The target was a ribosomal protein eL8/eL30/eS12/Gadd45 domain-containing protein from the Terrabacteria group.

Target sequence: MNNLGLAYRARKLTYGTTNVIKSIRDGSAKLIIIARDASDNTKKKITDKCKYYDIPFKIEFISAEISNAIGKKNIMVVSILDSGFKEMLL

Starting nanobody, numbered sequentially along the chain: QVQLVESGGALVQPGGSLRLSCAASGFISGILSTRWYRQAPGKEREWVAGIVVRDGSTSYEDSVEGRFTISRDDARNTVYLQMNSLKPEDTAVYYCAAFVKIQERKGKLYWGQGTQVTVSS

All structures and effects of edits were inferred from computational predictions, not measured.

## Variant 1

Leu32Ile/Arg35Trp was predicted to weaken binding, so the starting design remained the current lead. In the binder's CDR1, Leu32 had rested against target Tyr52, while Arg35 had hydrogen-bonded to the backbone of target Arg25 and Asp26 and packed against Asp26 and Gly27. The variant could not be placed reliably, but a rigid indole would probably struggle to reproduce arginine's hydrogen bonds.

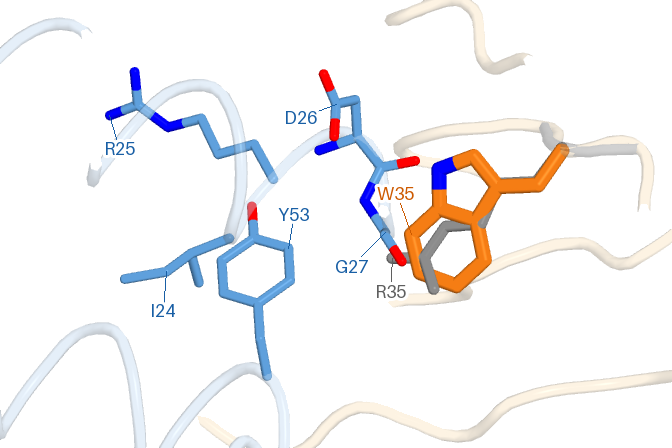
Arg35Trp overlaid on the lead's pose, with the old side chain gray, the new one orange, and target Ile24, Arg25, Asp26, Gly27 and Tyr53 blue. In every panel, a dashed line is a polar contact in that particular model; the discussion ignores those that don't recur across predictions.

## Variant 2

With Gly50Arg/Phe99Arg, the modelled interface deteriorated sharply. Gly50 in CDR2 had only grazed target Asp26, whereas Phe99 in CDR3 had packed against target Tyr52 and Tyr53. No dependable pose emerged. Crowding at position 50, or a charge in place of the aromatic ring at 99, could have been responsible.

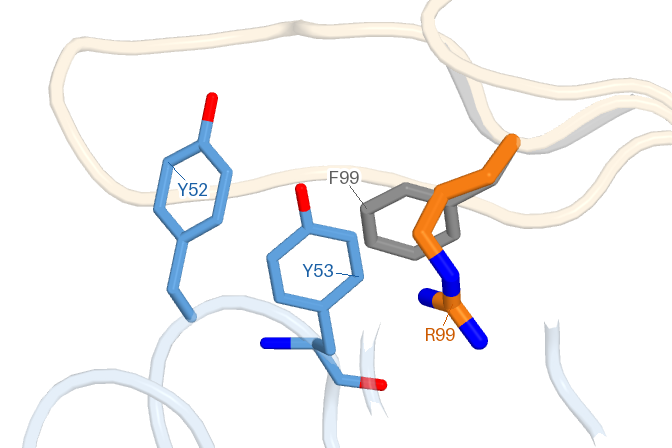
Phe99Arg on the lead's pose, beside target Tyr52 and Tyr53.

## Variant 3

Arg35Gly/Arg54Lys was computed to be unfavorable, and its placement was uncertain. Glycine removed the side chain that had bonded to the target backbone. In CDR2, Arg54 had lain against the similarly charged target Arg25, and lysine presumably did little to relieve that repulsion.

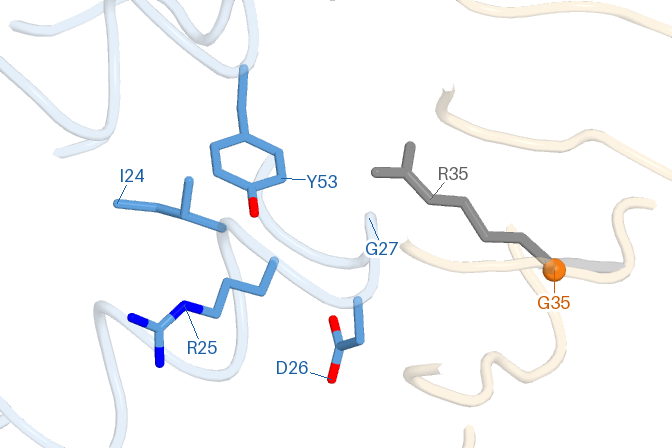
Arg35Gly on the lead's pose, near target Arg25, Asp26 and Gly27.

## Variant 4

Phe99Tyr/Arg105Lys was predicted to weaken binding greatly. Both edits were conservative: one added a hydroxyl to the ring facing the target tyrosines, and the other kept a positive CDR3 residue at the fringe of target Tyr52. With no trustworthy pose, the contacts did not explain so large a loss.

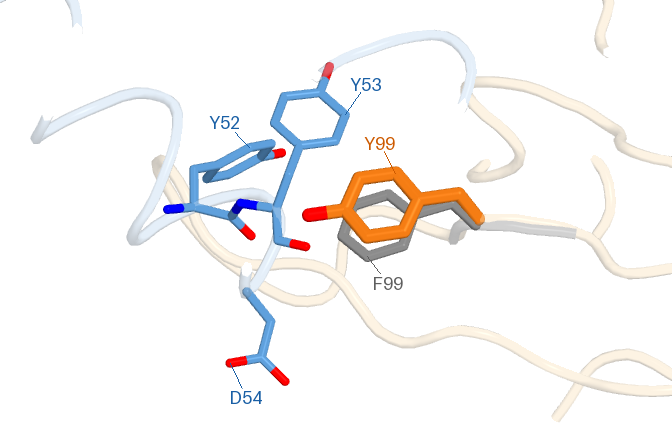
Phe99Tyr on the lead's pose, with target Tyr52, Tyr53 and Asp54.

## Variant 5

Leu32His/Val52Leu was computed to be strongly unfavorable. Histidine made the contact point for target Tyr52 more polar, while leucine enlarged the CDR2 valine that had fitted against target Arg25 and Asp26. Either might have disturbed the packing, though the new geometry was unresolved.

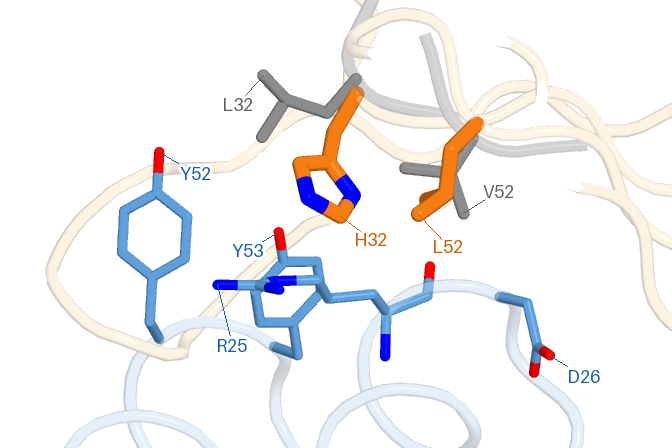
Leu32His/Val52Leu on the lead's pose, with target Arg25, Asp26, Tyr52 and Tyr53.

## Variant 6

Arg54Trp/Phe99Ile left predicted binding essentially unchanged and was not kept. Trp54 packed against target Arg25 without a like charge. Ile99 reached only Tyr53 of the target's tyrosine pair, and binder Leu32 also gained that contact. Binder Arg35 shifted its hydrogen bonds from the backbone of target Arg25 and Asp26 to that of Ile24 and Tyr53, and binder Asp62 lost its packing against target Arg11. Gains and losses may have cancelled.

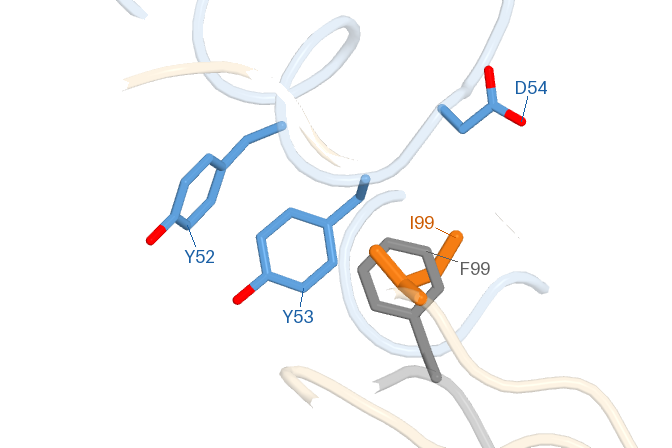
Phe99Ile with target Tyr52, Tyr53 and Asp54.

## Variant 7

The modelled interface deteriorated markedly with Ser59Lys/Lys106His. Ser59 in CDR2 had hydrogen-bonded to target Asp26, while Lys106 in CDR3 had scarcely reached target Tyr52. Lysine complements aspartate in charge but may have been too long here, an idea the uncertain pose could not confirm.

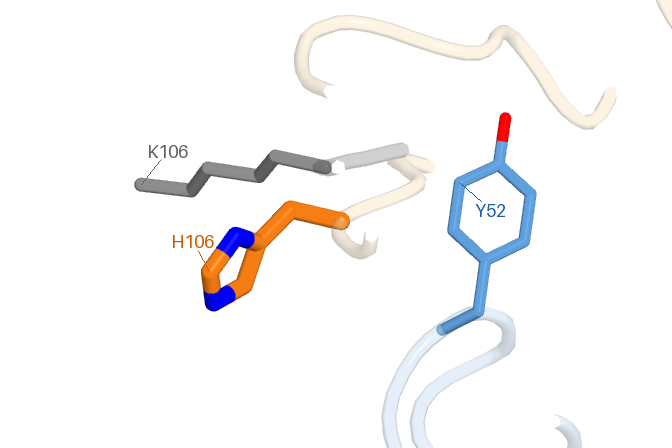
Lys106His on the lead's pose, beside target Tyr52.

## Variant 8

Val52Lys/Phe99Tyr was predicted to weaken binding severely and gave no settled pose. Lysine put a positive charge where valine had packed against target Arg25 and Asp26. Tyrosine at binder position 99 had now accompanied two large losses, suggesting a poorly tolerated hydroxyl, although neither variant isolated it.

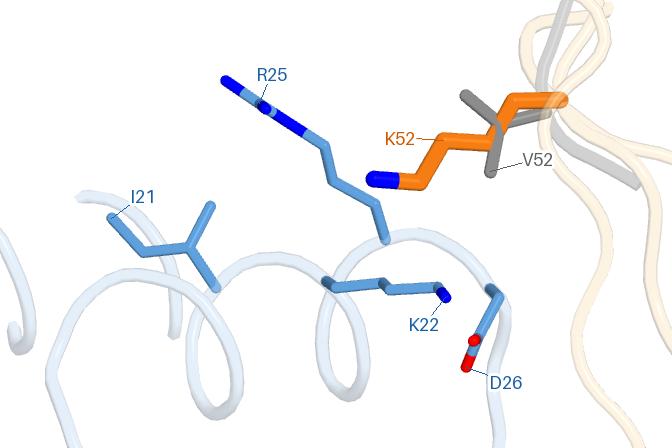
Val52Lys on the lead's pose, with target Ile21, Lys22, Arg25 and Asp26.

## Variant 9

Arg35His/Thr58Tyr was computed to be highly unfavorable, leaving the new contacts unclear. Histidine was probably too short to reach the target backbone as Arg35 had. Tyrosine also added bulk at a CDR2 position that had only brushed target Lys22.

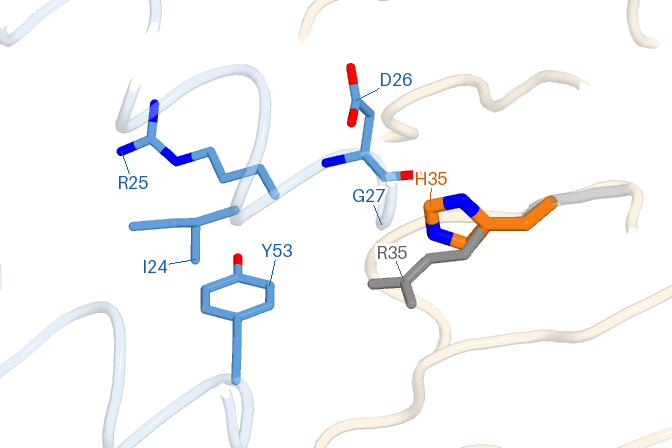
Arg35His on the lead's pose, near target Arg25, Asp26 and Gly27.

## Variant 10

With Phe99Met/Arg105Tyr, predicted binding weakened greatly. Methionine kept position 99 hydrophobic but lacked the flat ring that had met both target tyrosines. A new ring at 105, on the edge of target Tyr52, evidently offered no rescue, and the binder's placement was unreliable.

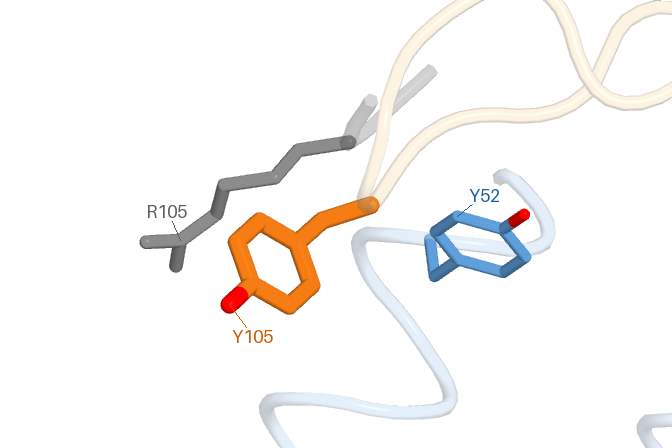
Arg105Tyr on the lead's pose, beside target Tyr52.

## Variant 11

Arg105Met/Gly107Tyr made the modelled interface deteriorate steeply. Both CDR3 residues had only skimmed target Tyr52 and the variant had no clear pose, so contacts offered little explanation. Glycine permits unusual backbone angles, and replacing it may have reshaped the loop.

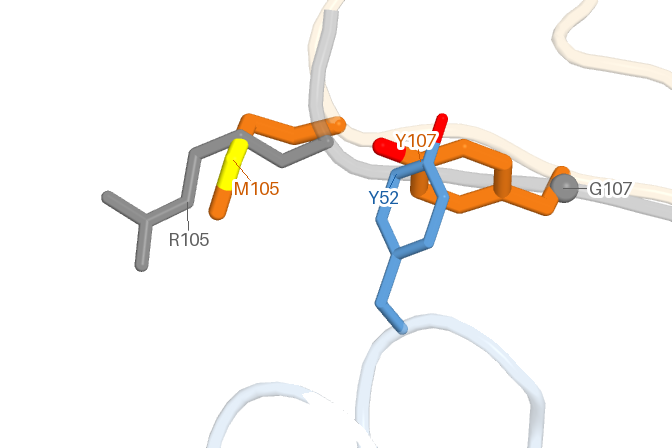
Arg105Met/Gly107Tyr on the lead's pose, near target Tyr52.

## Variant 12

Lys101Gln/Gly107Tyr was computed to be very unfavorable, again without a reliable pose. Binder Lys101 had also made only marginal contact with target Tyr52. The shared edit added to the suspicion that CDR3 needed its glycine, though losing a positive charge in each variant could also have mattered.

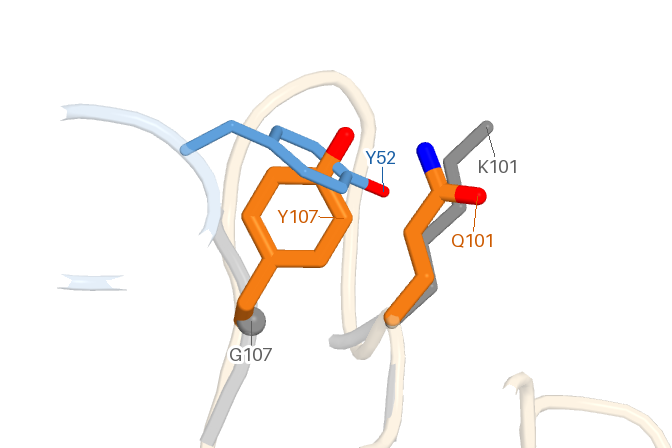
Lys101Gln/Gly107Tyr on the lead's pose, near target Tyr52.

## Variant 13

Ser59His/Glu104Phe was predicted to weaken binding. Histidine replaced the small hydroxyl that had bonded to target Asp26, and phenylalanine replaced a CDR3 acid that had hardly met target Tyr52. Losing the serine's bond was a plausible cause, but the new arrangement remained uncertain.

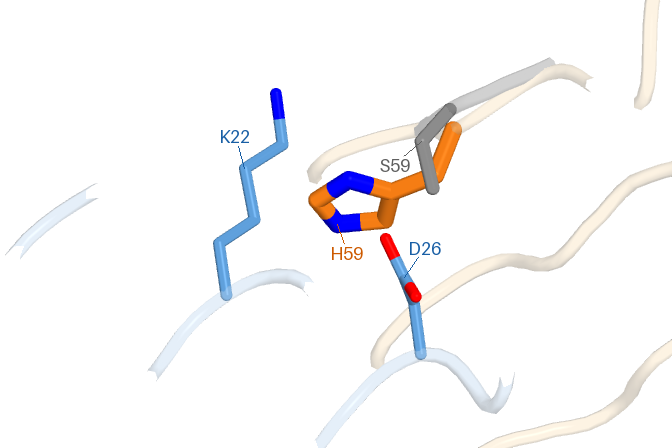
Ser59His on the lead's pose, with target Lys22 and Asp26.

## Variant 14

The modelled interface deteriorated severely with Arg54Asp/Phe99Arg, and no convincing pose formed. Aspartate should in principle have complemented target Arg25. However, as in variant 2, arginine replaced the ring that had lain against target Tyr52 and Tyr53, which may have outweighed any benefit.

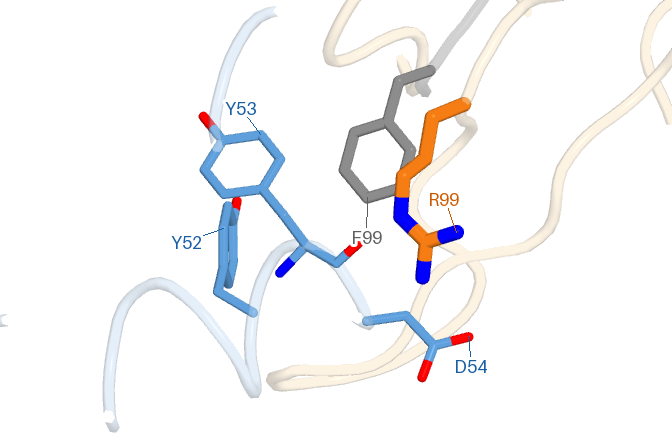
Phe99Arg with target Tyr52, Tyr53 and Asp54.

## Variant 15

Arg54Asp/Phe99Glu was computed to be strongly unfavorable, and its contacts could not be assigned. Charges of both signs at binder position 99 had now accompanied large losses, consistent with the target tyrosines preferring a nonpolar partner.

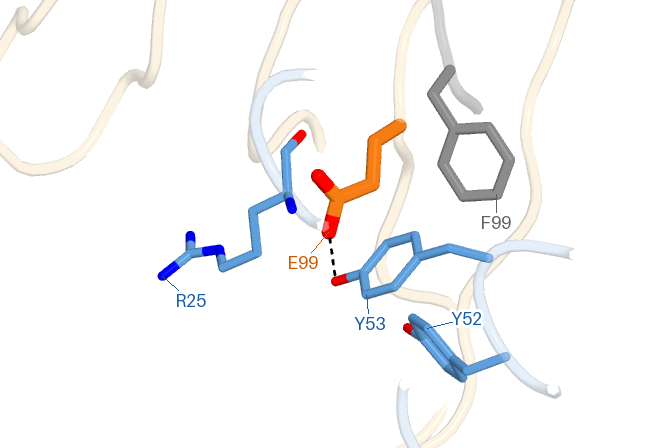
Phe99Glu with target Arg25, Tyr52 and Tyr53.

## Variant 16

Arg54Asp/Arg105Lys was predicted to strengthen binding and became the current lead. Asp54 replaced the like-charge pairing at target Arg25 with a salt bridge, and neighboring binder Asp55 formed one with the same arginine. Binder Leu32 gained packing against target Tyr53, while Lys105 still only grazed target Tyr52.

The charge reversal was the likelier contributor, although it was not tested alone. The result also pointed toward the position 99 edits as the trouble in variants 4, 14 and 15.

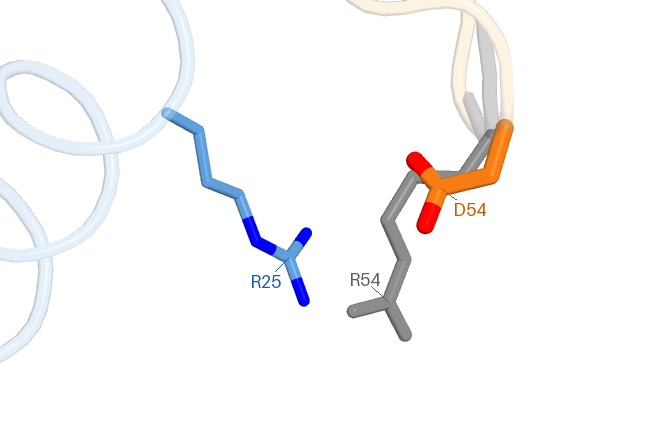
Arg54Asp beside target Arg25.

## Variant 17

Added to the current lead, Ser59Lys/Gly107Leu was predicted to weaken binding sharply and was dropped. Ser59 had both hydrogen-bonded to and packed against target Asp26, while Gly107 had sat at the margin of target Tyr52. The pose was uncertain, but the loss fitted earlier hints that these binder positions suited small residues.

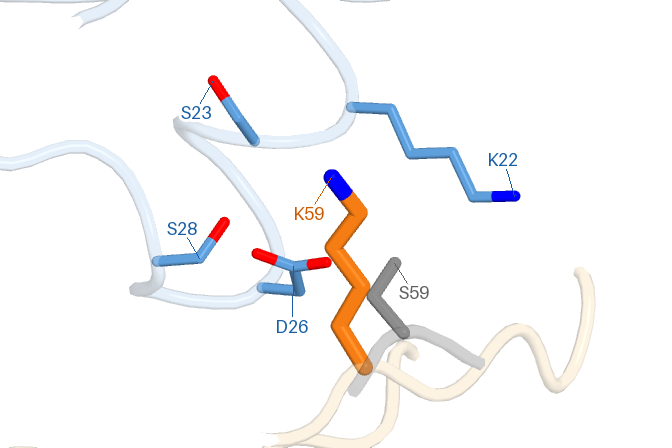
Ser59Lys with target Lys22, Ser23, Asp26 and Ser28.

## Variant 18

With Phe99Trp/Gln103Thr, the modelled interface improved greatly, and both edits were kept. In the current lead, Phe99 had packed only against target Tyr53, whereas Trp99 spanned Tyr52 and Tyr53. Thr103 made a backbone hydrogen bond to target Tyr52, where glutamine had had no consistent contact. Binder Leu32 gave up its contact with target Tyr53.

The broad indole probably covered the tyrosine pair better, and threonine may have helped position CDR3, but their contributions could not be separated.

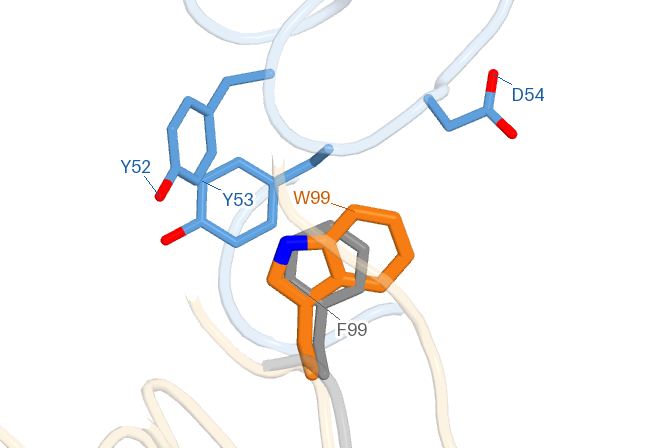
Phe99Trp with target Tyr52, Tyr53 and Asp54.

## What the predictions favored

The best design overall was variant 18, which carried Arg54Asp/Phe99Trp/Gln103Thr/Arg105Lys. Its computed interface was far more favorable than that of the start and was predicted with moderate confidence.

Final sequence: QVQLVESGGALVQPGGSLRLSCAASGFISGILSTRWYRQAPGKEREWVAGIVVDDGSTSYEDSVEGRFTISRDDARNTVYLQMNSLKPEDTAVYYCAAWVKITEKKGKLYWGQGTQVTVSS

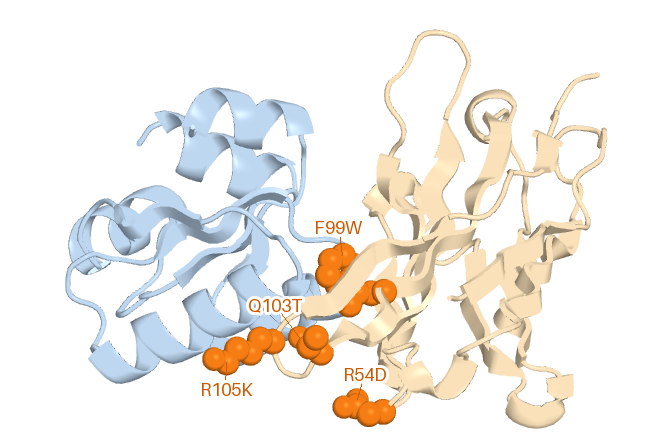
The final complex, with the target pale blue, the binder pale orange and side chains that differ from the start as orange spheres.

At the target's helical Tyr52 and Tyr53, the predictions favored a broad, largely nonpolar aromatic at binder position 99, supported by Leu32 and the backbone hydrogen bond from Thr103. Near target Arg25, they favored acidic side chains at binder positions 54 and 55.

The target stretch from Arg25 to Ser28 called for hydrogen bonds and close packing. Binder Ser33, Arg35 and Trp47 bonded to its backbone, Ser59 bonded to its Asp26, and compact Val52 lay against it. Elsewhere, binder Thr58 made a backbone hydrogen bond to target Lys22, and framework Glu61 and Asp62 formed salt bridges with target Lys12 and Arg11, respectively.

Because the edits came in pairs, the cautions for individual binder positions were inferences. The predictions argued against charged residues, tyrosine or methionine at 99, against replacing Arg35, and against enlarging Val52, Ser59 or Gly107.